# Substitutions in a minibinder against DksA

The target is DksA, an RNA polymerase-binding transcription factor from Pseudomonadota: MSEPITLPEGYQPSEEETYMNDYQLEFFRRRLLAWKNELQQEENHASELLQENDWRQADDVDRASLESDTTLELRTTERYHKLIKKIDEALERIQDGSFGYCDETGEEIGLKRLLARPIATLSIEAKERQERLEKQHRKS

The starting design is a 72-residue minibinder: MSEAKRKRIEELLRFLEEVAKENGLPPEIYESYLKEARKMFEASSIEKLERIARKFAPMLIIEATLYAEENQ

The site is largely helical. The binder's third helix lies against target W35, L49, L50 and the stretch from L72 to K86, where nonpolar side chains mix with arginine and lysine. Its second helix meets target D69, L72 and R75, and its C-terminal end reaches target R117, I119 and K127.

All structures and outcomes here are a model's predictions, unverified by experiment. Each trial alters the parent sequence, the best design up to that point.

## Trial 1. Positions 36, 68 and 69

The binder substitutions are E to D at position 36, A to S at position 68 and E to M at position 69. In the parent, E36 forms a salt bridge with target R75, A68 grazes target R117, and E69 rests against target I119.

Assuming the binder acquires all three, the complex is predicted to be about as stable as before, and the parent stays. D36 has no lasting contact and S68 remains peripheral, while M69 touches target W35, R117 and I119. The added packing may offset the lost bridge.

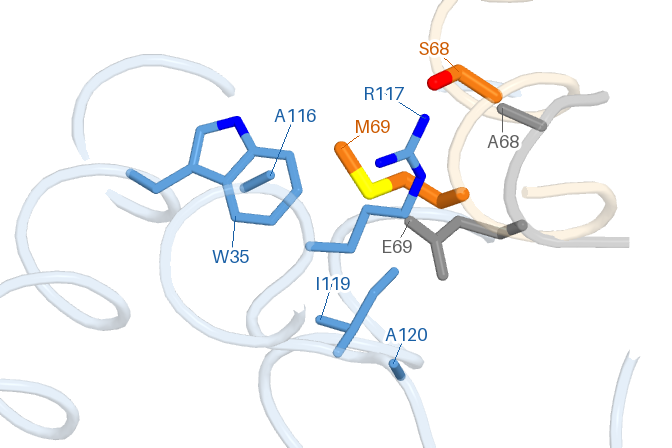
Binder E to M at position 69 and A to S at position 68 near target W35, R117 and I119, with old side chains gray, new ones orange and target residues blue. In every panel, a dashed line is a polar contact in that particular model; the text goes by what most predictions agree on, which may be fewer bonds.

## Trial 2. Positions 51, 66 and 69

This trial combines R to I at position 51, L to I at position 66 and E to R at position 69. Binder R51 lies against target L49 and hydrogen-bonds to its backbone, L66 nestles among target R79, K82, L83 and K86, and E69 touches target I119.

The combination likely makes a far looser binder, as modelled, and is dropped. No reliable pose emerges. Isoleucine's branching may fit position 66 poorly, or arginine may be repelled by nearby basic residues, but the effects cannot be separated.

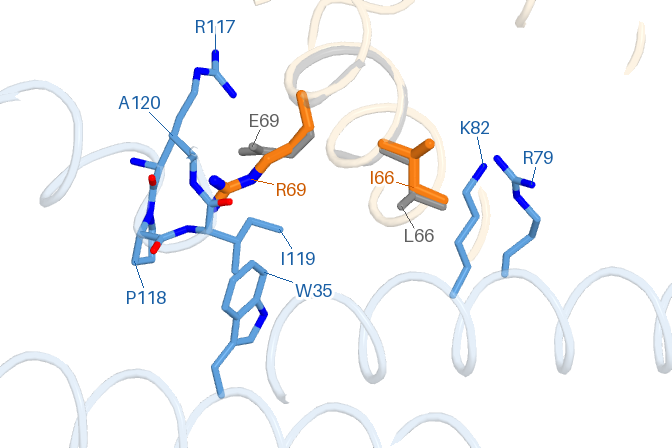
E to R at position 69 and L to I at position 66, overlaid on the parent's pose near target R79, K82, R117 and I119.

## Trial 3. Position 63

The substitution is E to Y at position 63. Binder E63 lies along target R79 and pairs with its charge.

Under this variant, interaction with the target is predicted to be strongly disfavoured, so E63 stays. The model cannot place the binder with confidence. Tyrosine removes the negative charge and adds a bulky ring, and either could disrupt the fit against the arginine.

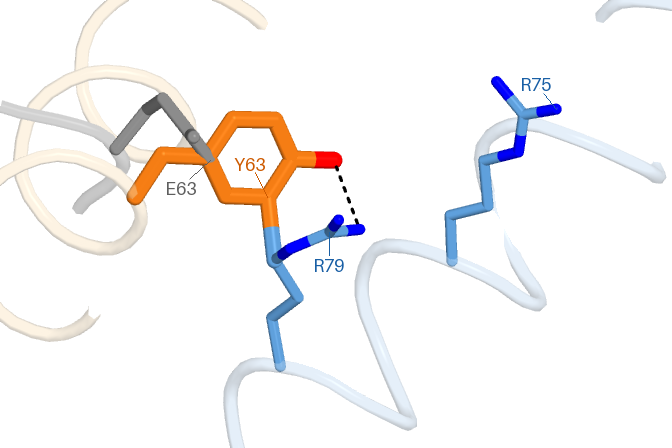
E to Y at position 63, with target R75 and R79.

## Trial 4. Position 70

The substitution is E to R at position 70. Binder E70 forms a salt bridge with target K82 and a backbone hydrogen bond with target K127.

With this charge reversal, predicted affinity decreases, and the parent is retained. R70 keeps the backbone bond but loses the bridge. The likely cost is replacing an attractive charge with a repulsive one beside target K82.

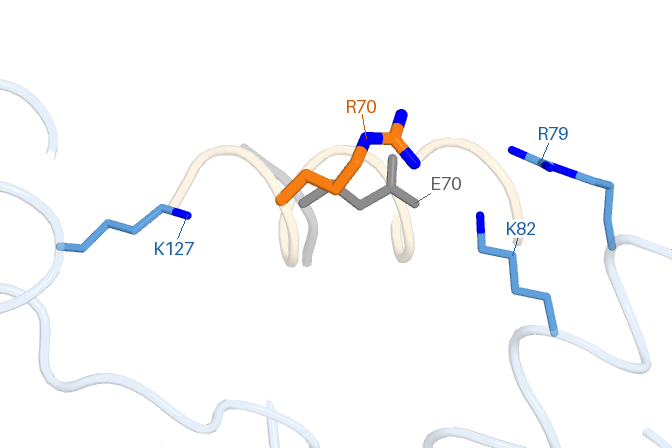
E to R at position 70, with target R79, K82 and K127.

## Trial 5. Positions 33, 43 and 69

The substitutions are Y to P at position 33, A to L at position 43 and E to P at position 69. Binder Y33 brushes target R75, A43 brushes target V61 and S65, and E69 touches target I119.

The variant behaves in the model as a weaker binder and is set aside. Its pose is uncertain. Both prolines fall in helices, where their missing backbone NH could disturb the fold, though the leucine may also contribute.

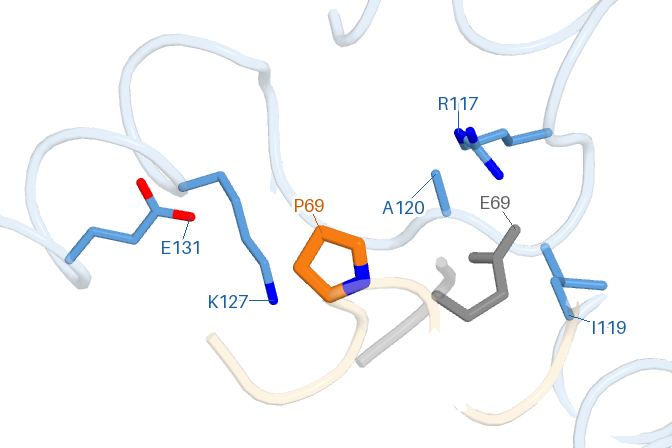
E to P at position 69, overlaid on the parent's pose near target R117, I119 and K127.

## Trial 6. Position 40

The substitution is M to F at position 40. Binder M40, in the second helix, contacts target D69 and L72.

According to the structural model, binding is essentially unaffected, and M40 stays. The binder shifts, and F40 settles against target W55. Binder E36 and M59 lose hold of target R75, and binder E70 loses its bond to target K127. The aromatic contact apparently just compensates.

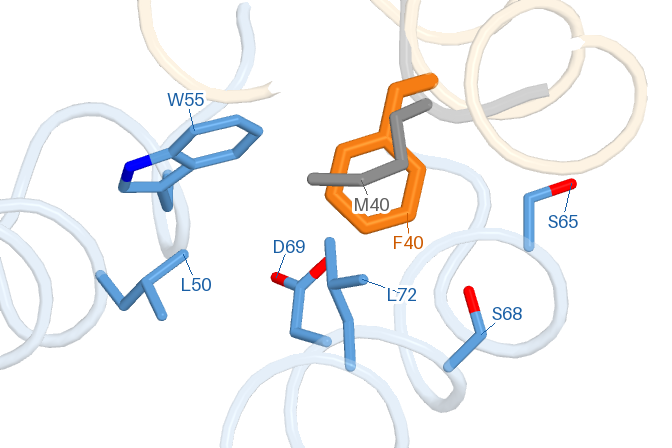
M to F at position 40, with target W55, D69 and L72.

## Trial 7. Positions 48, 66 and 72

This trial combines K to E at position 48, L to S at position 66 and Q to L at position 72. Binder K48 skims target W55, Q57 and A58, L66 sits against target R79, K82, L83 and K86, and the terminal Q72 hydrogen-bonds to target R113 and R117.

Assuming the binder acquires these substitutions, the complex is expected to be far less stable, and they are discarded. No dependable pose is found. Serine offers little of leucine's nonpolar surface, and leucine lacks glutamine's hydrogen-bonding amide, so either loss could matter.

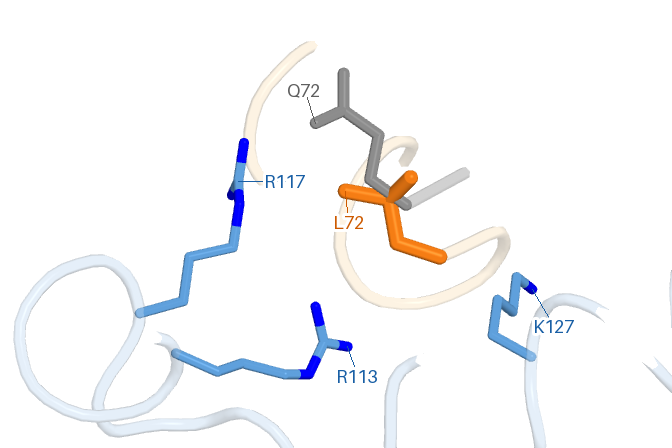
Q to L at position 72, with target R113, R117 and K127.

## Trial 8. Positions 36, 58 and 62

The substitutions are E to D at position 36, P to R at position 58 and I to L at position 62. Binder E36 pairs with target R75, P58 grazes target Y80, and I62 fits against target R79, Y80 and L83.

The predicted result is a binder neither tighter nor looser, so the parent stands. D36 keeps the salt bridge this time, R58 only brushes target H45 and A46, and L62 retains target R79 and Y80 but loses L83. Much of the interface chemistry survives, which may explain the tie.

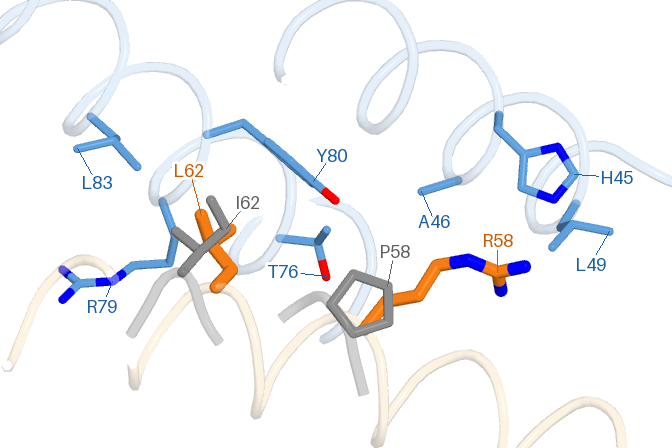
I to L at position 62 and P to R at position 58, with target H45, A46, R79, Y80 and L83.

## Trial 9. Position 62

The substitution is I to W at position 62, where the binder's isoleucine meets target R79, Y80 and L83.

Under this variant, the modelled interaction is disfavoured, and I62 stays. Yet W62 keeps those neighbours and adds target L39 and T76, while binder R51 gains a salt bridge with target D69. The contacts alone do not explain the result, although the large ring may crowd the helices.

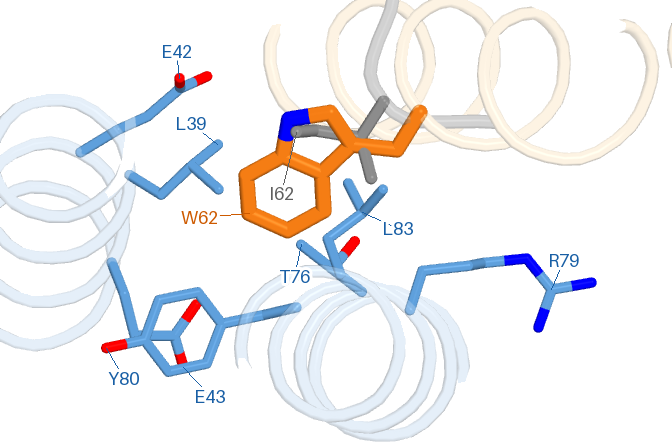
I to W at position 62, with target L39, T76, R79, Y80 and L83.

## Trial 10. Positions 56, 62 and 72

This trial combines F to Y at position 56, I to Y at position 62 and Q to R at position 72. Binder F56 rests on target L72, I62 on target R79, Y80 and L83, and Q72 bonds to target R113 and R117.

With all three present, predicted affinity falls sharply, and none is kept. The binder's placement is unresolved. Possible causes include a hydroxyl beside target L72, excess bulk at position 62 and a positive charge near the target's arginines.

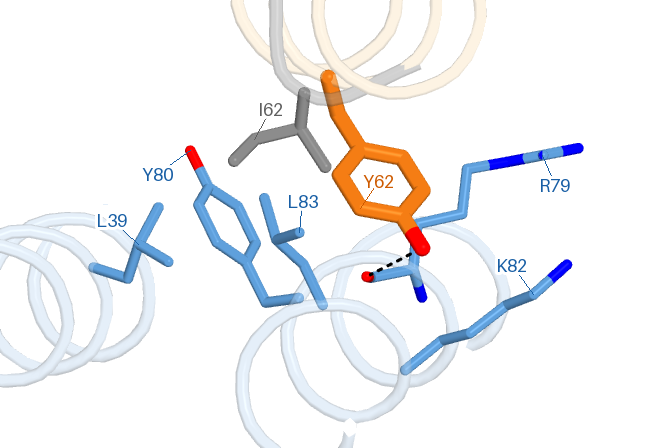
I to Y at position 62, with target L39, R79, Y80 and L83.

## Trial 11. Positions 62, 63 and 71

The substitutions are I to Y at position 62, E to Q at position 63 and N to Q at position 71. Binder I62 contacts target R79, Y80 and L83, E63 pairs with target R79, and N71 skims target K127 and E131.

The variant is computed to be a much weaker binder and is rejected. It has no trustworthy pose. Extra bulk at position 62 and lost charge at position 63 echo trials 9 and 3, so both are suspects.

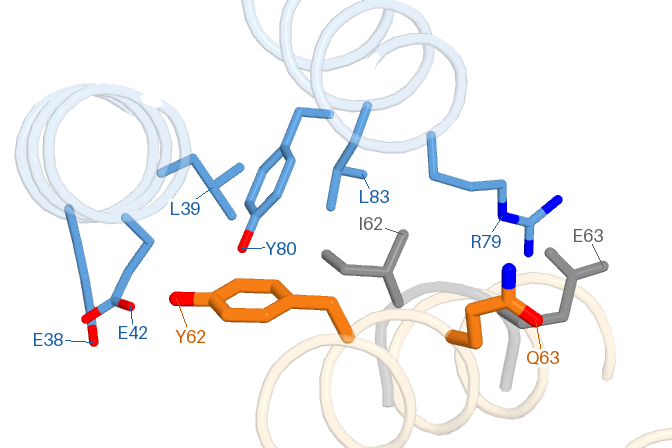
I to Y at position 62 and E to Q at position 63, with target E42, R79, Y80 and L83.

## Trial 12. Positions 48, 51 and 68

This trial combines K to E at position 48, R to K at position 51 and A to V at position 68. Binder K48 lightly touches target W55, Q57 and A58, R51 holds target L49, and A68 grazes target R117.

According to the model, binding is about unchanged, and the parent remains. In a shifted pose, E48 approaches the like charge of target D54, K51 has no stable partner, and binder E36 loses its bridge. V68 now lies against target R117. These contacts suggest more loss than gain and do not readily explain the tie.

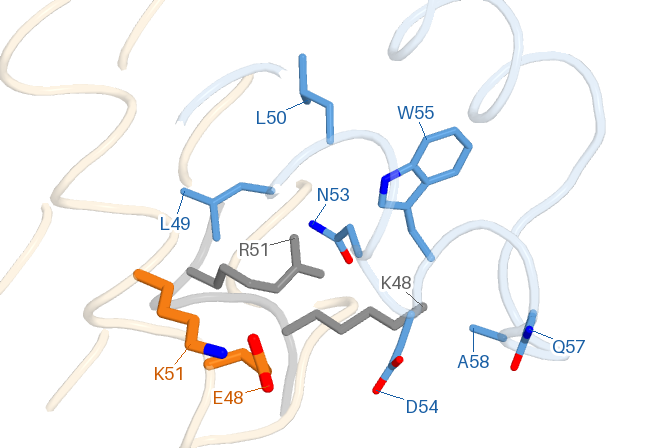
R to K at position 51 and K to E at position 48, with target L49, D54, W55 and Q57.

## Trial 13. Position 62

The substitution is I to V at position 62, which removes one carbon from the binder side chain facing target R79, Y80 and L83.

Assuming the binder acquires this valine, the complex is predicted to be far more stable, and the variant becomes the parent sequence. V62 keeps the same neighbours, but the pose shifts and binder E36 gives up its bridge to target R75. The contacts do not account for so large a gain. A smaller side chain may let the helices seat better, consistent with the tie in the leucine variant and the losses in the aromatic ones.

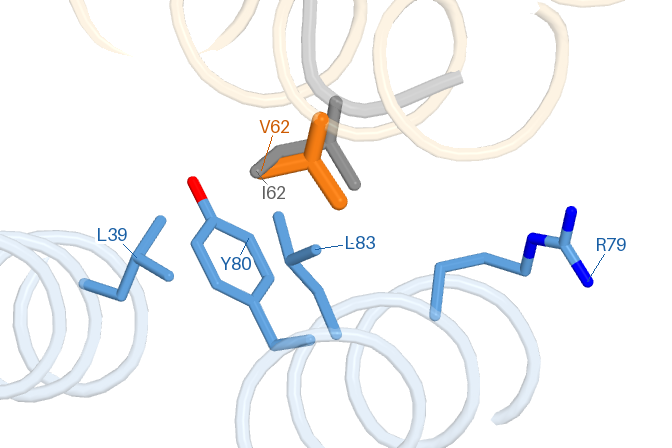
I to V at position 62, with target L39, R79, Y80 and L83.

## Trial 14. Positions 36, 51 and 66

The substitutions are E to S at position 36, R to I at position 51 and L to K at position 66. In the new parent, E36 touches target L72, R51 forms salt bridges with target E52 and D54, and L66 still lies among target R79, K82, L83 and K86.

Together they likely make a far looser binder, by prediction, and are dropped. No convincing pose results. K66 would put a positive charge among basic residues, a plausible cause that this trial does not isolate.

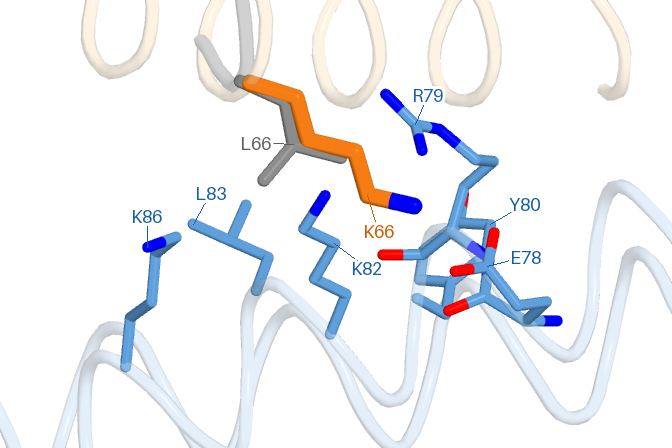
L to K at position 66, overlaid on the parent's pose near target R79, K82, L83 and K86.

## Trial 15. Position 71

The substitution is N to H at position 71. Binder N71 makes only glancing contact with target K127 and E131.

Under this variant, the predicted interaction is essentially unaffected, and N71 stays. H71 touches the same residues just as lightly, suggesting that this edge position contributes little.

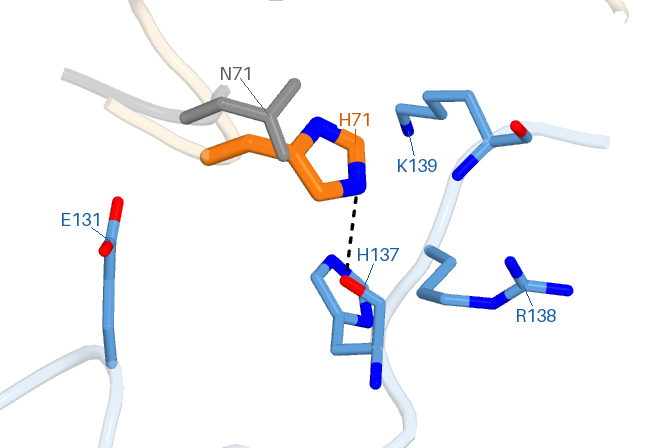
N to H at position 71, with target E131, H137 and R138.

## Trial 16. Position 55

The substitution is K to M at position 55. Binder K55 now rests against target L49.

With this substitution, affinity is expected to increase, and the variant becomes the parent sequence. M55 spreads across target A46, L49 and L50. Elsewhere, binder K48 pairs with target D54 and binder M59 reaches target Y80. Methionine probably suits this nonpolar patch because it keeps a long, flexible chain while shedding lysine's charge.

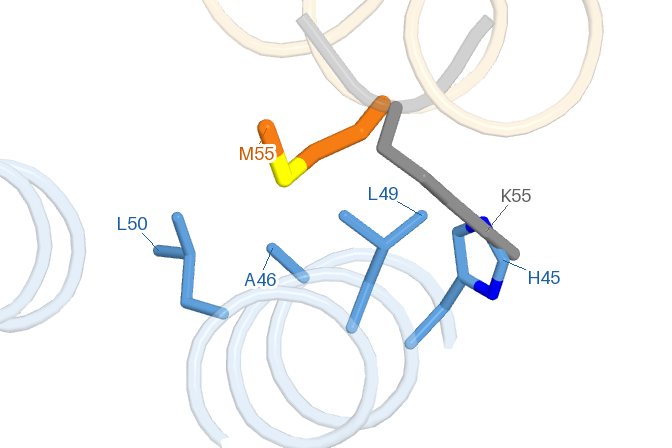
K to M at position 55, with target H45, A46, L49 and L50.

## Trial 17. Positions 39, 51 and 69

This trial combines K to R at position 39, R to E at position 51 and E to D at position 69. Binder K39 grazes target S68, and R51 pairs with target E52. Binder E69 contacts target K86 and I119 and makes a backbone hydrogen bond with target K127.

The variant behaves in the model as an improved binder, and all three substitutions are kept. R39 lies against target S68, hydrogen-bonds to the backbone of target S65 and bridges to target D69, despite the like charge of target R56 nearby. Binder D69 loses the backbone bond but adds a salt bridge with target K86, while E51 only brushes target H45 and L49. The new charge pairs may outweigh those lost at binder positions 48 and 51, but no single substitution can be credited.

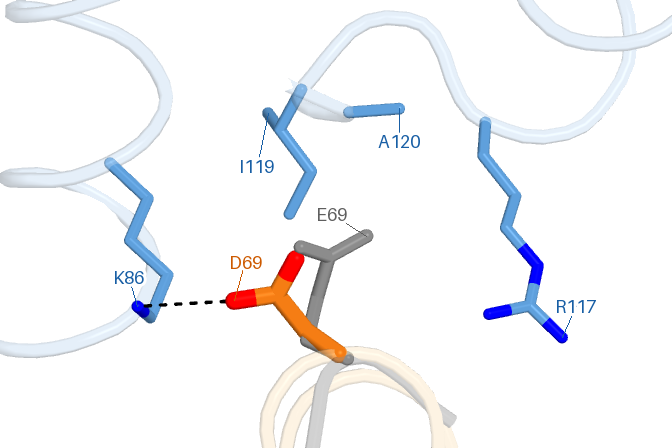
E to D at position 69, with target K86, R117 and I119.

## What the target wants from a binder

The best design overall comes from trial 17: MSEAKRKRIEELLRFLEEVAKENGLPPEIYESYLKEARRMFEASSIEKLEEIARMFAPMLIVEATLYADENQ

It carries R39, E51, M55, V62 and D69. Its modelled interface is confident, and it is predicted to bind far better than the starting design.

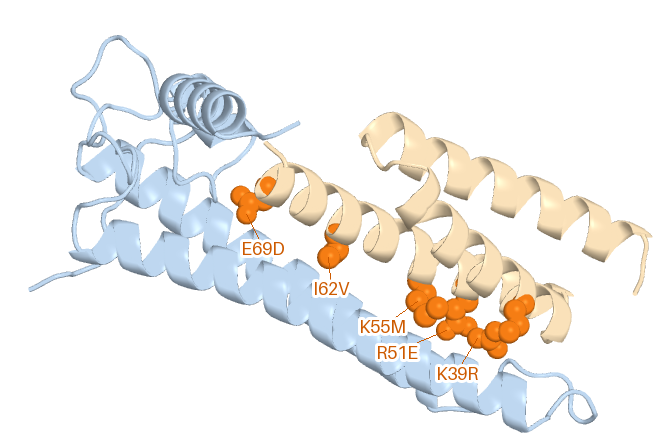
The final complex, with the target pale blue, the binder pale orange and side chains that differ from the start as orange spheres.

The predictions favour a third helix that presents well-fitted nonpolar side chains. The clearest preferences are a small valine at position 62, against target R79, Y80 and L83, and methionine at position 55, against target A46, L49 and L50. Binder F56, M59, T65 and L66 complete this face. Every variant replacing L66 fares far worse, though always alongside other substitutions.

Around this core, the predictions favour acidic residues facing the target's basic ones: binder E63 with target R79, and binder E70 with target K82. With less direct evidence, they also support binder D69 beside target K86 and binder R39 beside target D69. Binder M40, A43, S44 and K48 gather around target W55, whereas positions 36, 68 and 71 appear tolerant of modest change.

The predictions argue against aromatic bulk at positions 62 and 63, positive charge facing target K82 and, more tentatively, new prolines within the helices. At this site, the fit and charge of a side chain appear to matter more than how many neighbours it touches.